# A modelled nanobody interface on a WbuC-type cupin domain

The target was a cupin fold metalloprotein, the WbuC cupin domain-containing protein from Bacteroidales.

Target sequence: MKLDKQLFDLVAKLAAESPRLRMNYDLRDSEEEDGQRMLNVLLPGTKSAIHRHTDTSEVVVCIYGSAIERFYDDEGKETEMVVMTAGSKCPGVVVEQGRYHSLEATNETGVIFEAKAHKYHPIKTEDVLDK

Starting nanobody, numbered sequentially from its first residue: QVQLQESGGGLVQAGGSLRLSCAVSGSTVSKYNVGWYRQAPGKQREFVASIAYFGSTYYRDSVKGRFTISRDNAKNTVYLQMNSLKPEDTAVYYCNAHDPALDVPPGAGEYWGQGTQVTVSS

Co-folded model of the target and the binder:
């Protein structure tokens, strides 16, 4: 299966129909696979809550368009902002274990590849910063 | 608490127009991505149109050119102008507001109205 514009457009159509304006596409061989690997297609209007993953780090690479990762301290103050752009000098980031961050779209559709050593679990309330 | 109240539904002849309203209380409408979804009897709920918090709009292909979503921040309300209505547009129309800052886990920060009936007769 190719990770190409045809796939990105299919997933973007699903994203437009979601209140979240984004859509994951699972790249694992089964949901029983303990690692996480997926695409995340972000339409303009996408912004995540400020959250952390306490189990493992996460690799995030923009493969089409652009997206923004923001990082925060424990009080919710922004400490870093990275614009990840496909084909640029900075296409991605590593989100360190336990680091608060948020993901958001730019003014164009972005496609990111996400990988973690352990699969995604529902984020606990204690791991989301209340704004 | 955030509450959404839909209004503007009713019975209309094919080719007619209706304007749906989604009034937001308990918060500021511009904080949310706001969308319209519809459900006909015996069918799954389907997306109709949405407006992102910064103003980008998205439409289901079958309504493009006939429906227009808009937002009035002073009235704290989102509108769906529905023109050239067809019998297949008959459904209960639901307003959804999603706070993108609370988008973890899926479904967090999401609010639904109770719906308003739209019936398009031949």
């Amino acid at each position: 299966m190719k990770l190409d514009k045809q796939l990105f457009d299919l997933v973007a159509k699903l994203a437009a129909e979601s209140p979240r304006l984004r859509m994951n596409y699972d790249l694992r061989d089964s949901e029983e696979e303990d690692g996480q690997r997926m695409l995340n297609v972000l339409l303009p209007g996408t912004k995540s809550a400020i959250h952390r993953h306490t189990d493992t780090s996460e690799v995030v690479v923009c493969i089409y368009g652009s997206a923004i990762e923001r990082f925060y301290d424990d009080e919710g103050k922004e400490t870093e902002m990275v614009v990840m752009t496909a084909g640029s000098k900075c296409p991605g980031v590593v989100v360190e274990q336990g680091r608060y961050h948020s993901l958001e779209a730019t003014n164009e559709t972005g496609v990111i590849f996400e990988a973690k050593a352990h699969k995604y679990h529902p984020i606990k309330t204690e791991d989301v910063l209340d704004k | 608490q955030v509450q959404l109240q839909e209004s503007g539904g009713g019975l209309v002849q094919a080719g007619g127009s209706l304007r749906l309203s989604c009034a937001v209380s308990g918060s500021t409408v511009s904080k949310y991505n706001v969308g319209w979804y519809r459900q006909a009897p015996g069918k799954q709920r389907e997306f109709v149109a949405s407006i992102a918090y910064f103003g980008s709009t998205y439409y289901r292909d079958s309504v493009k050119g006939r429906f227009t979503i808009s937002r009035d921040n002073a009235k704290n309300t989102v509108y769906l102008q529905m023109n050239s209505l067809k019998p297949e547009d008959t459904a209960v129309y639901y307003c959804n507001a999603h706070d993108p800052a609370l988008d973890v886990p899926p479904g967090a920060g999401e609010y639904w109205g109770q719906g308003t009936q739209v019936t398009v007769s031949s």

All structures and all effects described here were computed with a predictive model, and none has been confirmed by experiment.

## CDR2 and the far end of CDR3

The first step was Y53F, a substitution in CDR2 that removed only a hydroxyl group. It was computed to be unfavorable, and the starting design remained the parent sequence. Tyr53 had lain against the target's Gly45. With Phe53 the model reached no reliable placement of the binder, so the new contacts could not be read. The old ones do not show why the hydroxyl mattered, since it made no recorded hydrogen bond.

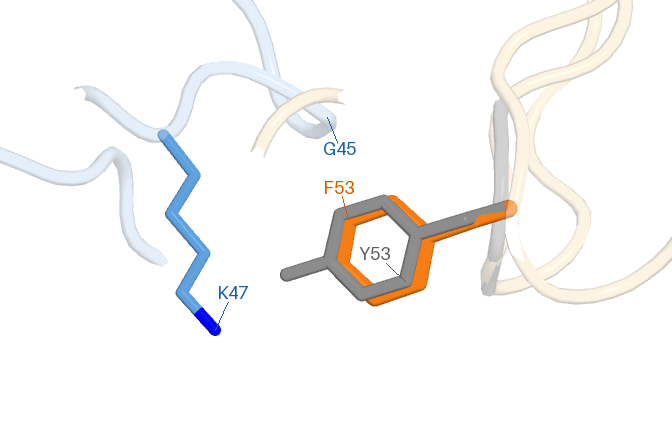
Close-up of Y53F, with the old side chain in gray, the new one in orange and target residues Gly45 and Lys47 in blue. In every panel, a dashed line is a polar contact in that particular model; the text goes by what most predictions agree on, which may be fewer bonds.

The next step, A108R, fell near the end of CDR3. This substitution ranked higher than the parent sequence and was carried forward. Ala108 had made no lasting contact with the target, whereas Arg108 formed a salt bridge with the target's Asp130. Elsewhere, the binder's Asp61 gained a salt bridge with target Lys13, and its Asp103 came to rest against target Ser48. The likely reason is charge: a positive side chain was placed beside an acidic one.

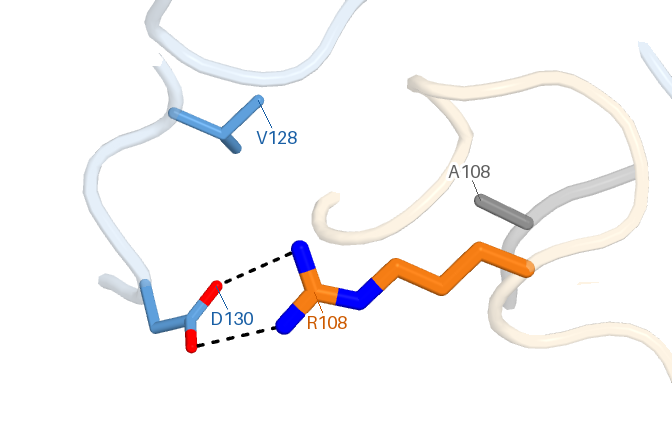
Close-up of A108R, with target residues Val128 and Asp130.

F54L returned to CDR2, beside Tyr53, and exchanged an aromatic side chain for a smaller aliphatic one. It was predicted to boost binding, and Leu54 entered the parent sequence. Phe54 had sat against the target's Pro44 and Gly45, while Leu54 kept no lasting contact with either. The improvement therefore came despite a loss of visible packing, and the contacts do not explain it.

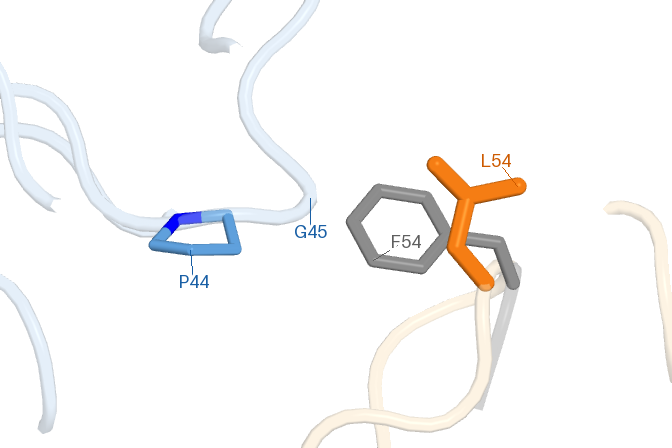
Close-up of F54L, with target residues Pro44 and Gly45.

Two substitutions were then made together, Y53N in CDR2 and P100R in CDR3. The pair ranked lower than the parent sequence and was not kept. Tyr53 had covered target Gly45, and Pro100 had rested on target Lys47. In the variant the whole binder was posed differently. Asn53 only grazed target Leu10, while Arg100 lay against target Tyr25 and Asp26, and its side chain hydrogen-bonded to the backbone of Asp26 and Arg28. A backbone-to-backbone hydrogen bond with Asp26 formed as well. Because the pose moved and both residues changed, neither substitution can be held responsible alone.

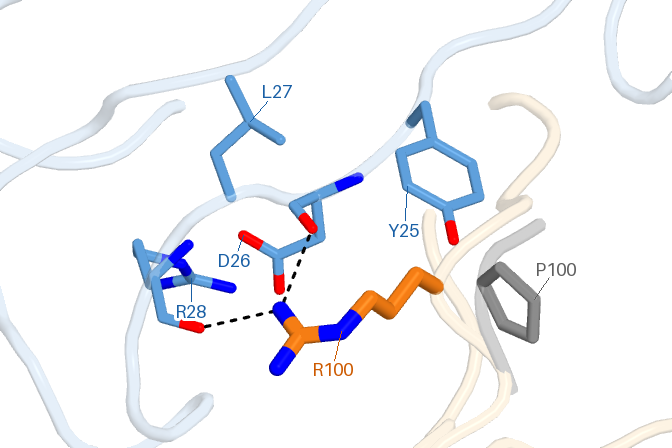
Close-up of P100R, with the old binder laid onto the new pose and target residues Tyr25, Asp26, Leu27 and Arg28.

## Position 108 and Tyr58

R108E reversed the charge at position 108 in CDR3. It was predicted to diminish binding strongly, so Arg108 stayed. In the parent sequence Arg108 paired with the target's Asp130; for Glu108 the model gave no dependable pose. A plausible reason is that an acidic side chain cannot form that salt bridge and would instead be repelled by Asp130.

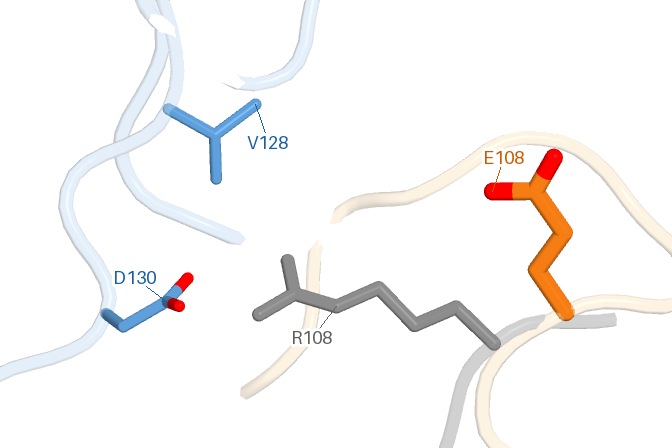
Close-up of R108E, with the variant laid onto the earlier design's pose and target residues Val128 and Asp130.

The following step joined Y58F, in CDR2, to R108Y, in CDR3. Together they were computed to be unfavorable, and the parent sequence was unchanged. Tyr58 had nestled against the target's Ala16, Leu21 and Leu43 while its side chain hydrogen-bonded to the backbone of Pro44. Phe58 kept the packing but lost the hydrogen bond. Tyr108 held no lasting contact in place of the salt bridge with Asp130, and a hydrogen bond from the backbone of binder Asp103 to target Arg20 also disappeared. Both sites lost a polar interaction, which may underlie the result, but the pair does not show which loss weighed more.

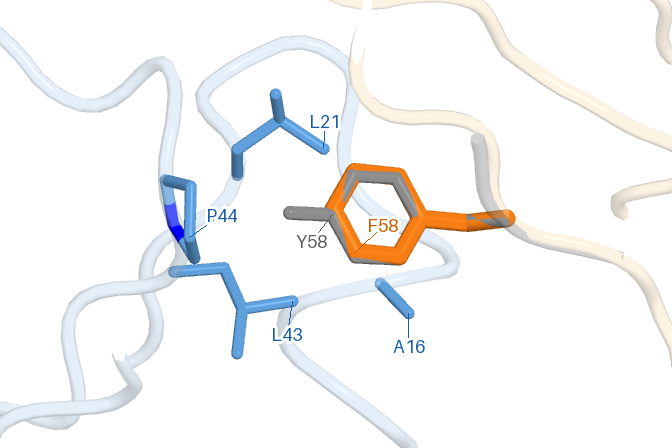
Close-up of Y58F, with target residues Ala16, Leu21, Leu43 and Pro44.

Y58R tested the same CDR2 position alone, with a long, charged side chain. It ranked far lower than the parent sequence and was dropped. Tyr58 had combined contact with Ala16, Leu21 and Leu43 with its hydrogen bond to the Pro44 backbone; the model could not place the Arg58 variant with confidence. Arginine's charge probably suited these largely nonpolar surroundings poorly.

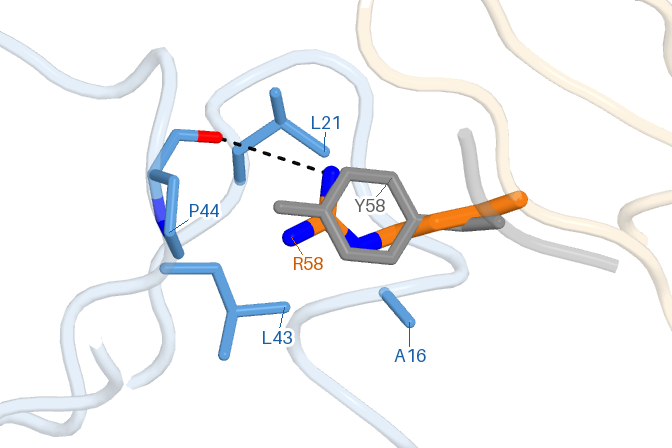
Close-up of Y58R, with target residues Ala16, Leu21, Leu43 and Pro44.

## The body of CDR3

H98G removed the side chain of a residue early in CDR3. The substitution was computed to be highly unfavorable, and His98 was retained. Its side chain had hydrogen-bonded to the backbone of the target's Pro19 and rested against Pro19 and Arg20. No trustworthy pose was obtained with Gly98. Glycine has no side chain with which to make either interaction, which probably accounts for much of the loss.

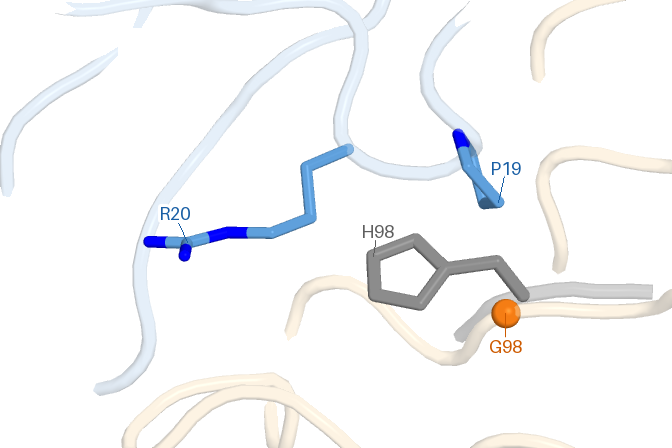
Close-up of H98G, with target residues Pro19 and Arg20.

N96T and P105E, both in CDR3, were introduced together. The pair ranked higher than the parent sequence and replaced it. Asn96 had touched the target's Pro19, a contact Thr96 did not keep. Pro105 had made no steady contact, while Glu105 hydrogen-bonded to target Tyr120. Nearby, the binder's Asp103 gained a backbone-to-backbone hydrogen bond with target Ala49 but lost its backbone hydrogen bond to Arg20 and its contact with Ser48. Binder Val104 shifted from Ala49 toward Val128. The new polar contact of Glu105 may have helped, though the two substitutions were never separated.

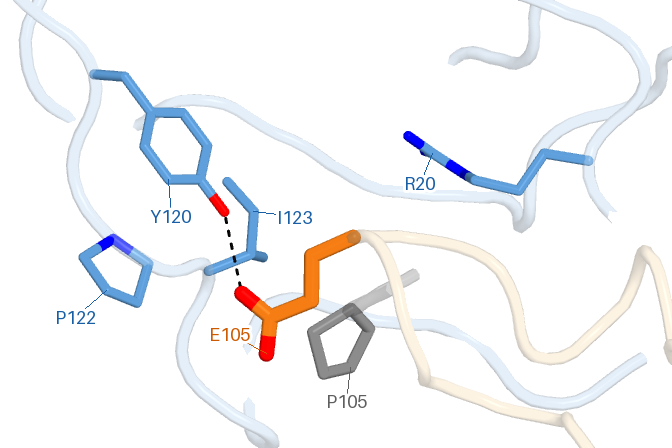
Close-up of P105E, with target residues Arg20, Tyr120, Pro122 and Ile123.

Another CDR3 pair, H98F and L102W, placed a larger aromatic side chain at each site. It was predicted to diminish binding severely, and the parent sequence stood. His98 had made its hydrogen bond to the Pro19 backbone and lain against Pro19 and Arg20, whereas Leu102 had merely brushed the target's Ala49 and Asp130. Neither new residue could be assigned reliable contacts. Phenylalanine cannot replace histidine's hydrogen bond, a likely part of the problem, but the share due to Trp102 is unknown.

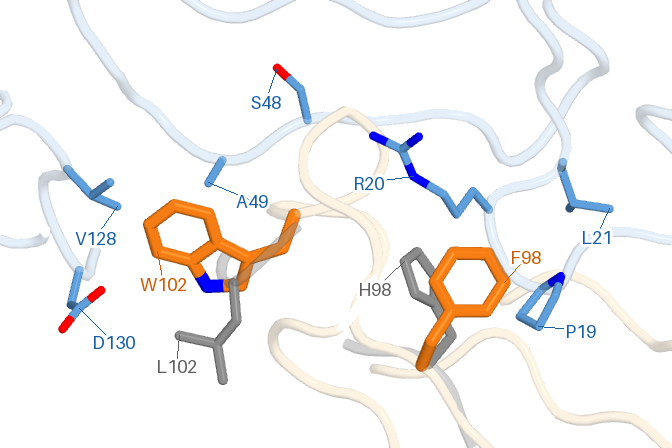
Close-up of H98F and L102W, with the variant laid onto the earlier design's pose and target residues Pro19, Arg20, Leu21, Ser48, Ala49, Val128 and Asp130.

## The CDR2 flanks and the acidic residues of CDR3

S50T and S56K changed two CDR2 residues at the margin of the interface. Together they were computed to be favorable, and both entered the parent sequence. Ser50 had lightly touched the target's Ala16 and Leu21, and Thr50 still touched Leu21. Position 56 made only slight contact with Pro44 before and after. The one clear gain lay elsewhere, in a hydrogen bond from the backbone of binder Asp103 to target Arg22. These small changes do not explain the better rank, nor do they divide it between the two substitutions.

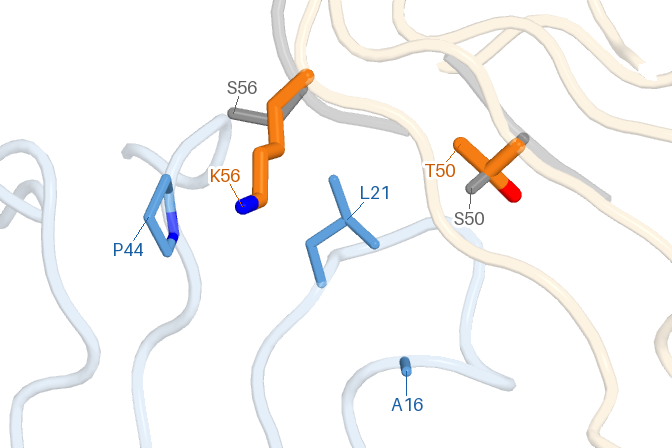
Close-up of S50T and S56K, with target residues Ala16, Leu21 and Pro44.

D103E and E105D then altered side-chain length at two acidic CDR3 positions while preserving their charge. The pair ranked far lower, and the parent sequence was kept. Asp103 had formed salt bridges with the target's Arg20 and Arg22, along with backbone hydrogen bonds to Arg22 and Ala49. Glu103 retained the salt bridges and the Ala49 bond but lost the backbone bond to Arg22. Glu105, by then only skimming Arg20, Pro122 and Ile123, gave way to an Asp105 that hydrogen-bonded to Tyr120 and to the backbone of Ile123 and lay against Tyr120 and Pro122. With so much kept or gained, the contacts do not account for so large a drop.

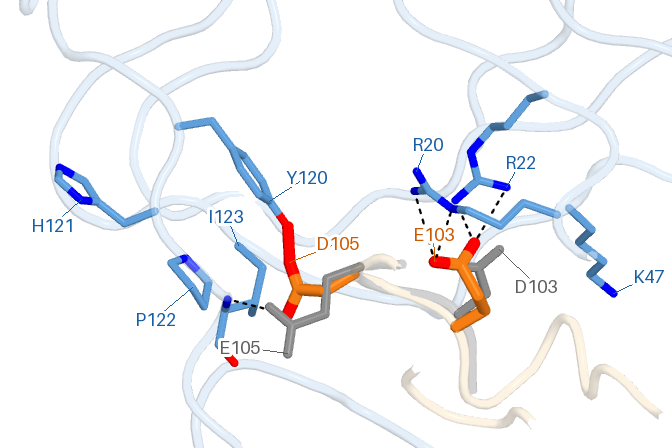
Close-up of D103E and E105D, with target residues Arg20, Arg22, Lys47, Tyr120, His121, Pro122 and Ile123.

## His98 and Leu102

H98K put a flexible, positively charged side chain at position 98. It was computed to be strongly unfavorable, so His98 remained. The parent's hydrogen bond to the Pro19 backbone and contact with Pro19 and Arg20 had no readable counterpart, because the Lys98 variant yielded no confident placement. Repulsion between lysine and the target's Arg20 is one plausible cause.

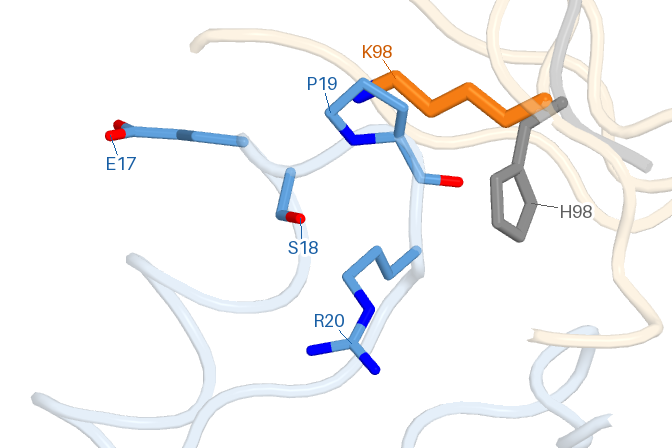
Close-up of H98K, with the variant laid onto the earlier design's pose and target residues Glu17, Ser18, Pro19 and Arg20.

L102K, later in the same loop, exchanged an aliphatic residue for a basic one. It ranked level with the parent sequence, which was left as it was. Leu102 had only skirted the target's Ala49 and Asp130, whereas Lys102 formed a salt bridge with Asp130 and binder Glu105 regained its hydrogen bond to Tyr120. These apparent gains brought no predicted advantage, and the contacts do not reveal what offset them.

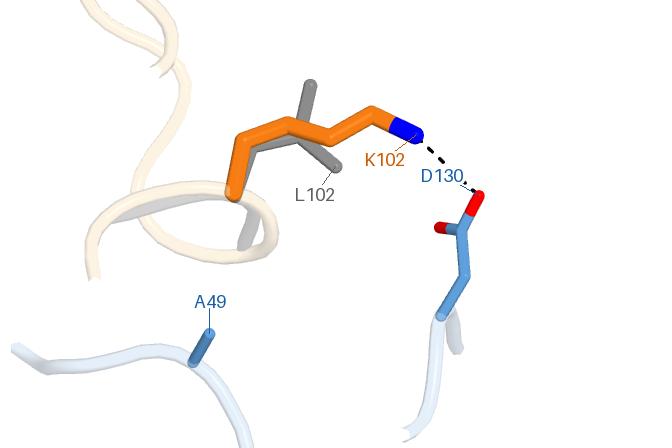
Close-up of L102K, with target residues Ala49 and Asp130.

## Tyr53 and Tyr58 in CDR2

Y53R replaced the CDR2 tyrosine that faced Gly45 with arginine. It was predicted to diminish binding, and Tyr53 was retained. Tyr53 had covered the target's Gly45; Arg53 instead hydrogen-bonded through its side chain to the Gly45 backbone. Binder Lys56 moved against Pro44, but binder Asn33 lost its own hydrogen bond to the backbone of Gly45. One polar contact with this glycine was perhaps simply traded for another, at the expense of the aromatic ring.

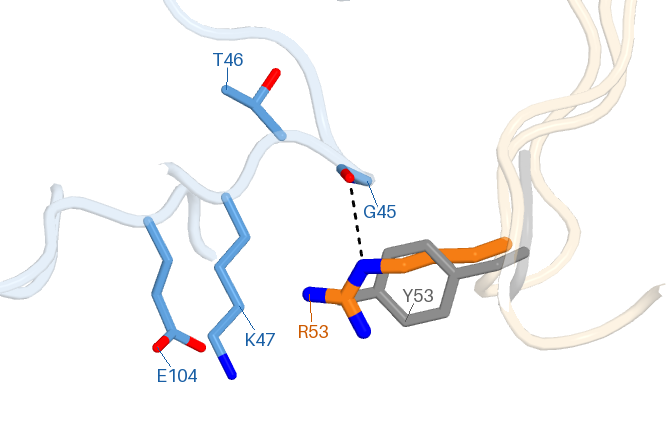
Close-up of Y53R, with target residues Gly45, Thr46, Lys47 and Glu104.

Y58V placed a small aliphatic residue at position 58. It ranked far below the parent sequence and was rejected. Val58 reached only Ala16, losing Tyr58's contact with Leu21 and Leu43 and its hydrogen bond to the Pro44 backbone, although Lys56 came to rest against Pro44. Valine is probably too small to fill the site, and it cannot make the hydrogen bond.

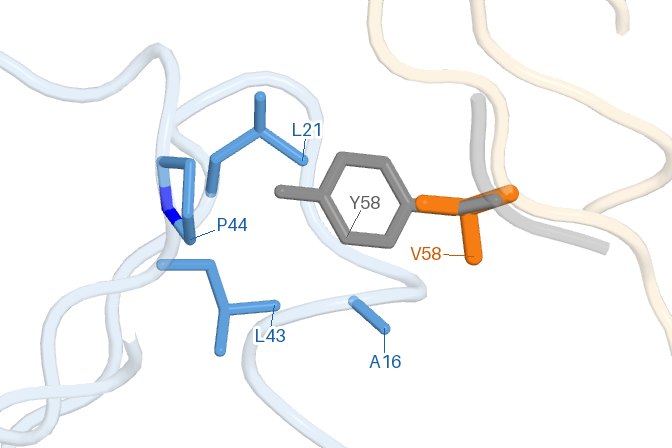
Close-up of Y58V, with target residues Ala16, Leu21, Leu43 and Pro44.

## The CDR3 tip and its pairing with CDR2

A101Y and P106L were made together in CDR3. The pair was computed to be highly unfavorable, and the parent sequence persisted. Ala101 had just touched the target's Ala49, and Pro106 had sat against Arg20. Neither Tyr101 nor Leu106 appeared in a dependable pose. The added bulk at position 101 may have been hard to accommodate, but the substitutions cannot be told apart.

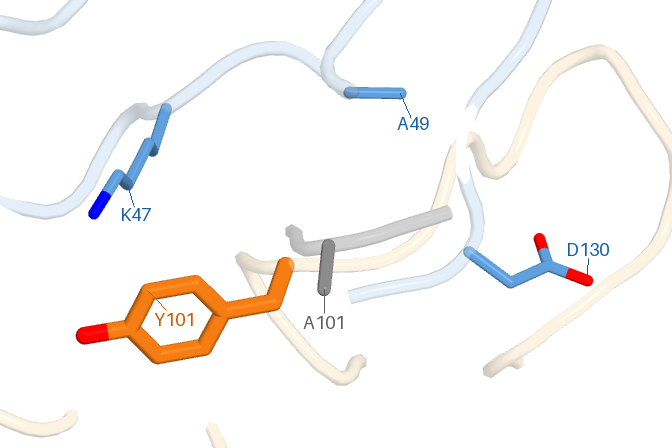
Close-up of A101Y, with target residues Lys47, Ala49 and Asp130.

Y58F in CDR2 was then combined with L102Y in CDR3. This pair ranked lower, and neither substitution was adopted. Phe58 stayed against Leu21 and Leu43 but lost Ala16 and the hydrogen bond to the Pro44 backbone. Tyr102, by contrast, hydrogen-bonded to the target's Asp130 and lay against it. The contact gained at Asp130 evidently did not compensate for whatever the pair lost, and the missing hydrogen bond at position 58 is a reasonable suspect.

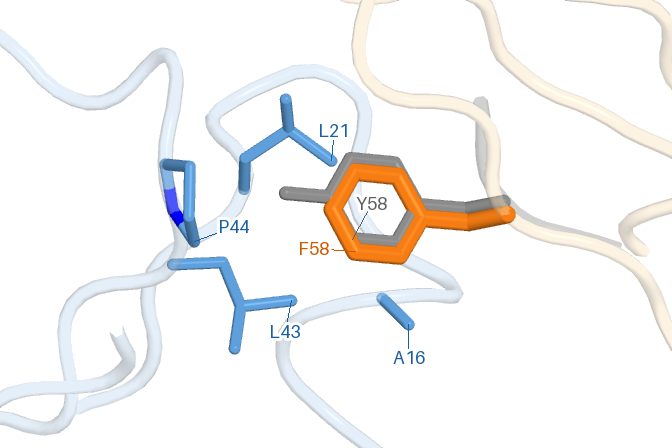
Close-up of Y58F, with target residues Ala16, Leu21, Leu43 and Pro44.

## The highest-ranked design

The best design overall was the parent sequence established by S50T/S56K. It also carried A108R, F54L, N96T and P105E, and it ranked far higher than the starting nanobody.

Final sequence: QVQLQESGGGLVQAGGSLRLSCAVSGSTVSKYNVGWYRQAPGKQREFVATIAYLGKTYYRDSVKGRFTISRDNAKNTVYLQMNSLKPEDTAVYYCTAHDPALDVEPGRGEYWGQGTQVTVSS

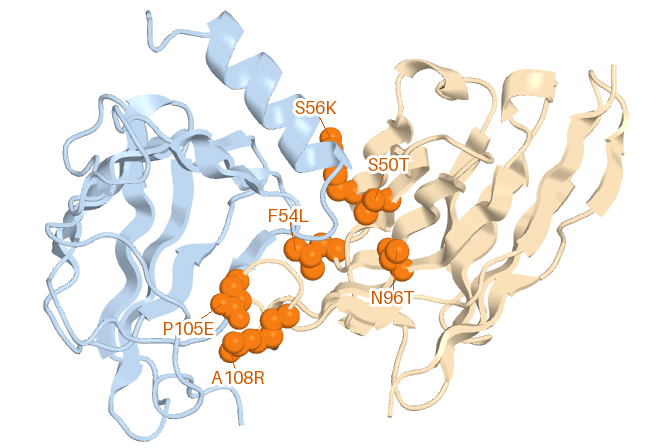
The whole final complex, with the target in pale blue, the binder in pale orange and the side chains that differ from the start shown as orange spheres.

## What this target wants from a binder

The predictions favor a tyrosine at position 58, where the target's Ala16, Leu21 and Leu43 receive an aromatic ring and the Pro44 backbone accommodates a hydrogen bond. Arginine and valine each ranked far lower there. Phenylalanine also ranked lower, though only ever alongside a second substitution. Tyrosine was likewise favored at position 53, against Gly45: phenylalanine and arginine ranked lower alone, as did asparagine together with P100R.

In CDR3, His98 appeared central, joining a hydrogen bond to the Pro19 backbone with contact to Pro19 and Arg20. Glycine and lysine were strongly disfavored, as was phenylalanine when paired with L102W. Asp103 faced the basic residues Arg20 and Arg22, so an acidic side chain suits the site. Whether glutamate would serve equally well remains open, because it was tried only with E105D.

Near Asp130, the predictions favored arginine at position 108 over alanine and strongly disfavored glutamate. The salt bridge seen when Arg108 was introduced is not among the steady contacts of the final complex, however, so its lasting role is uncertain. A further basic residue at position 102 brought no predicted gain.

More contact did not always mean a better rank. F54L improved the prediction while giving up packing, and D103E/E105D lowered it while adding contacts. The gains from N96T/P105E and S50T/S56K belong to the pairs, not to any one residue. Overall, the predictions favor keeping Tyr53, Tyr58 and His98, keeping acidic groups near Arg20 and Arg22, and avoiding negative charge beside Asp130.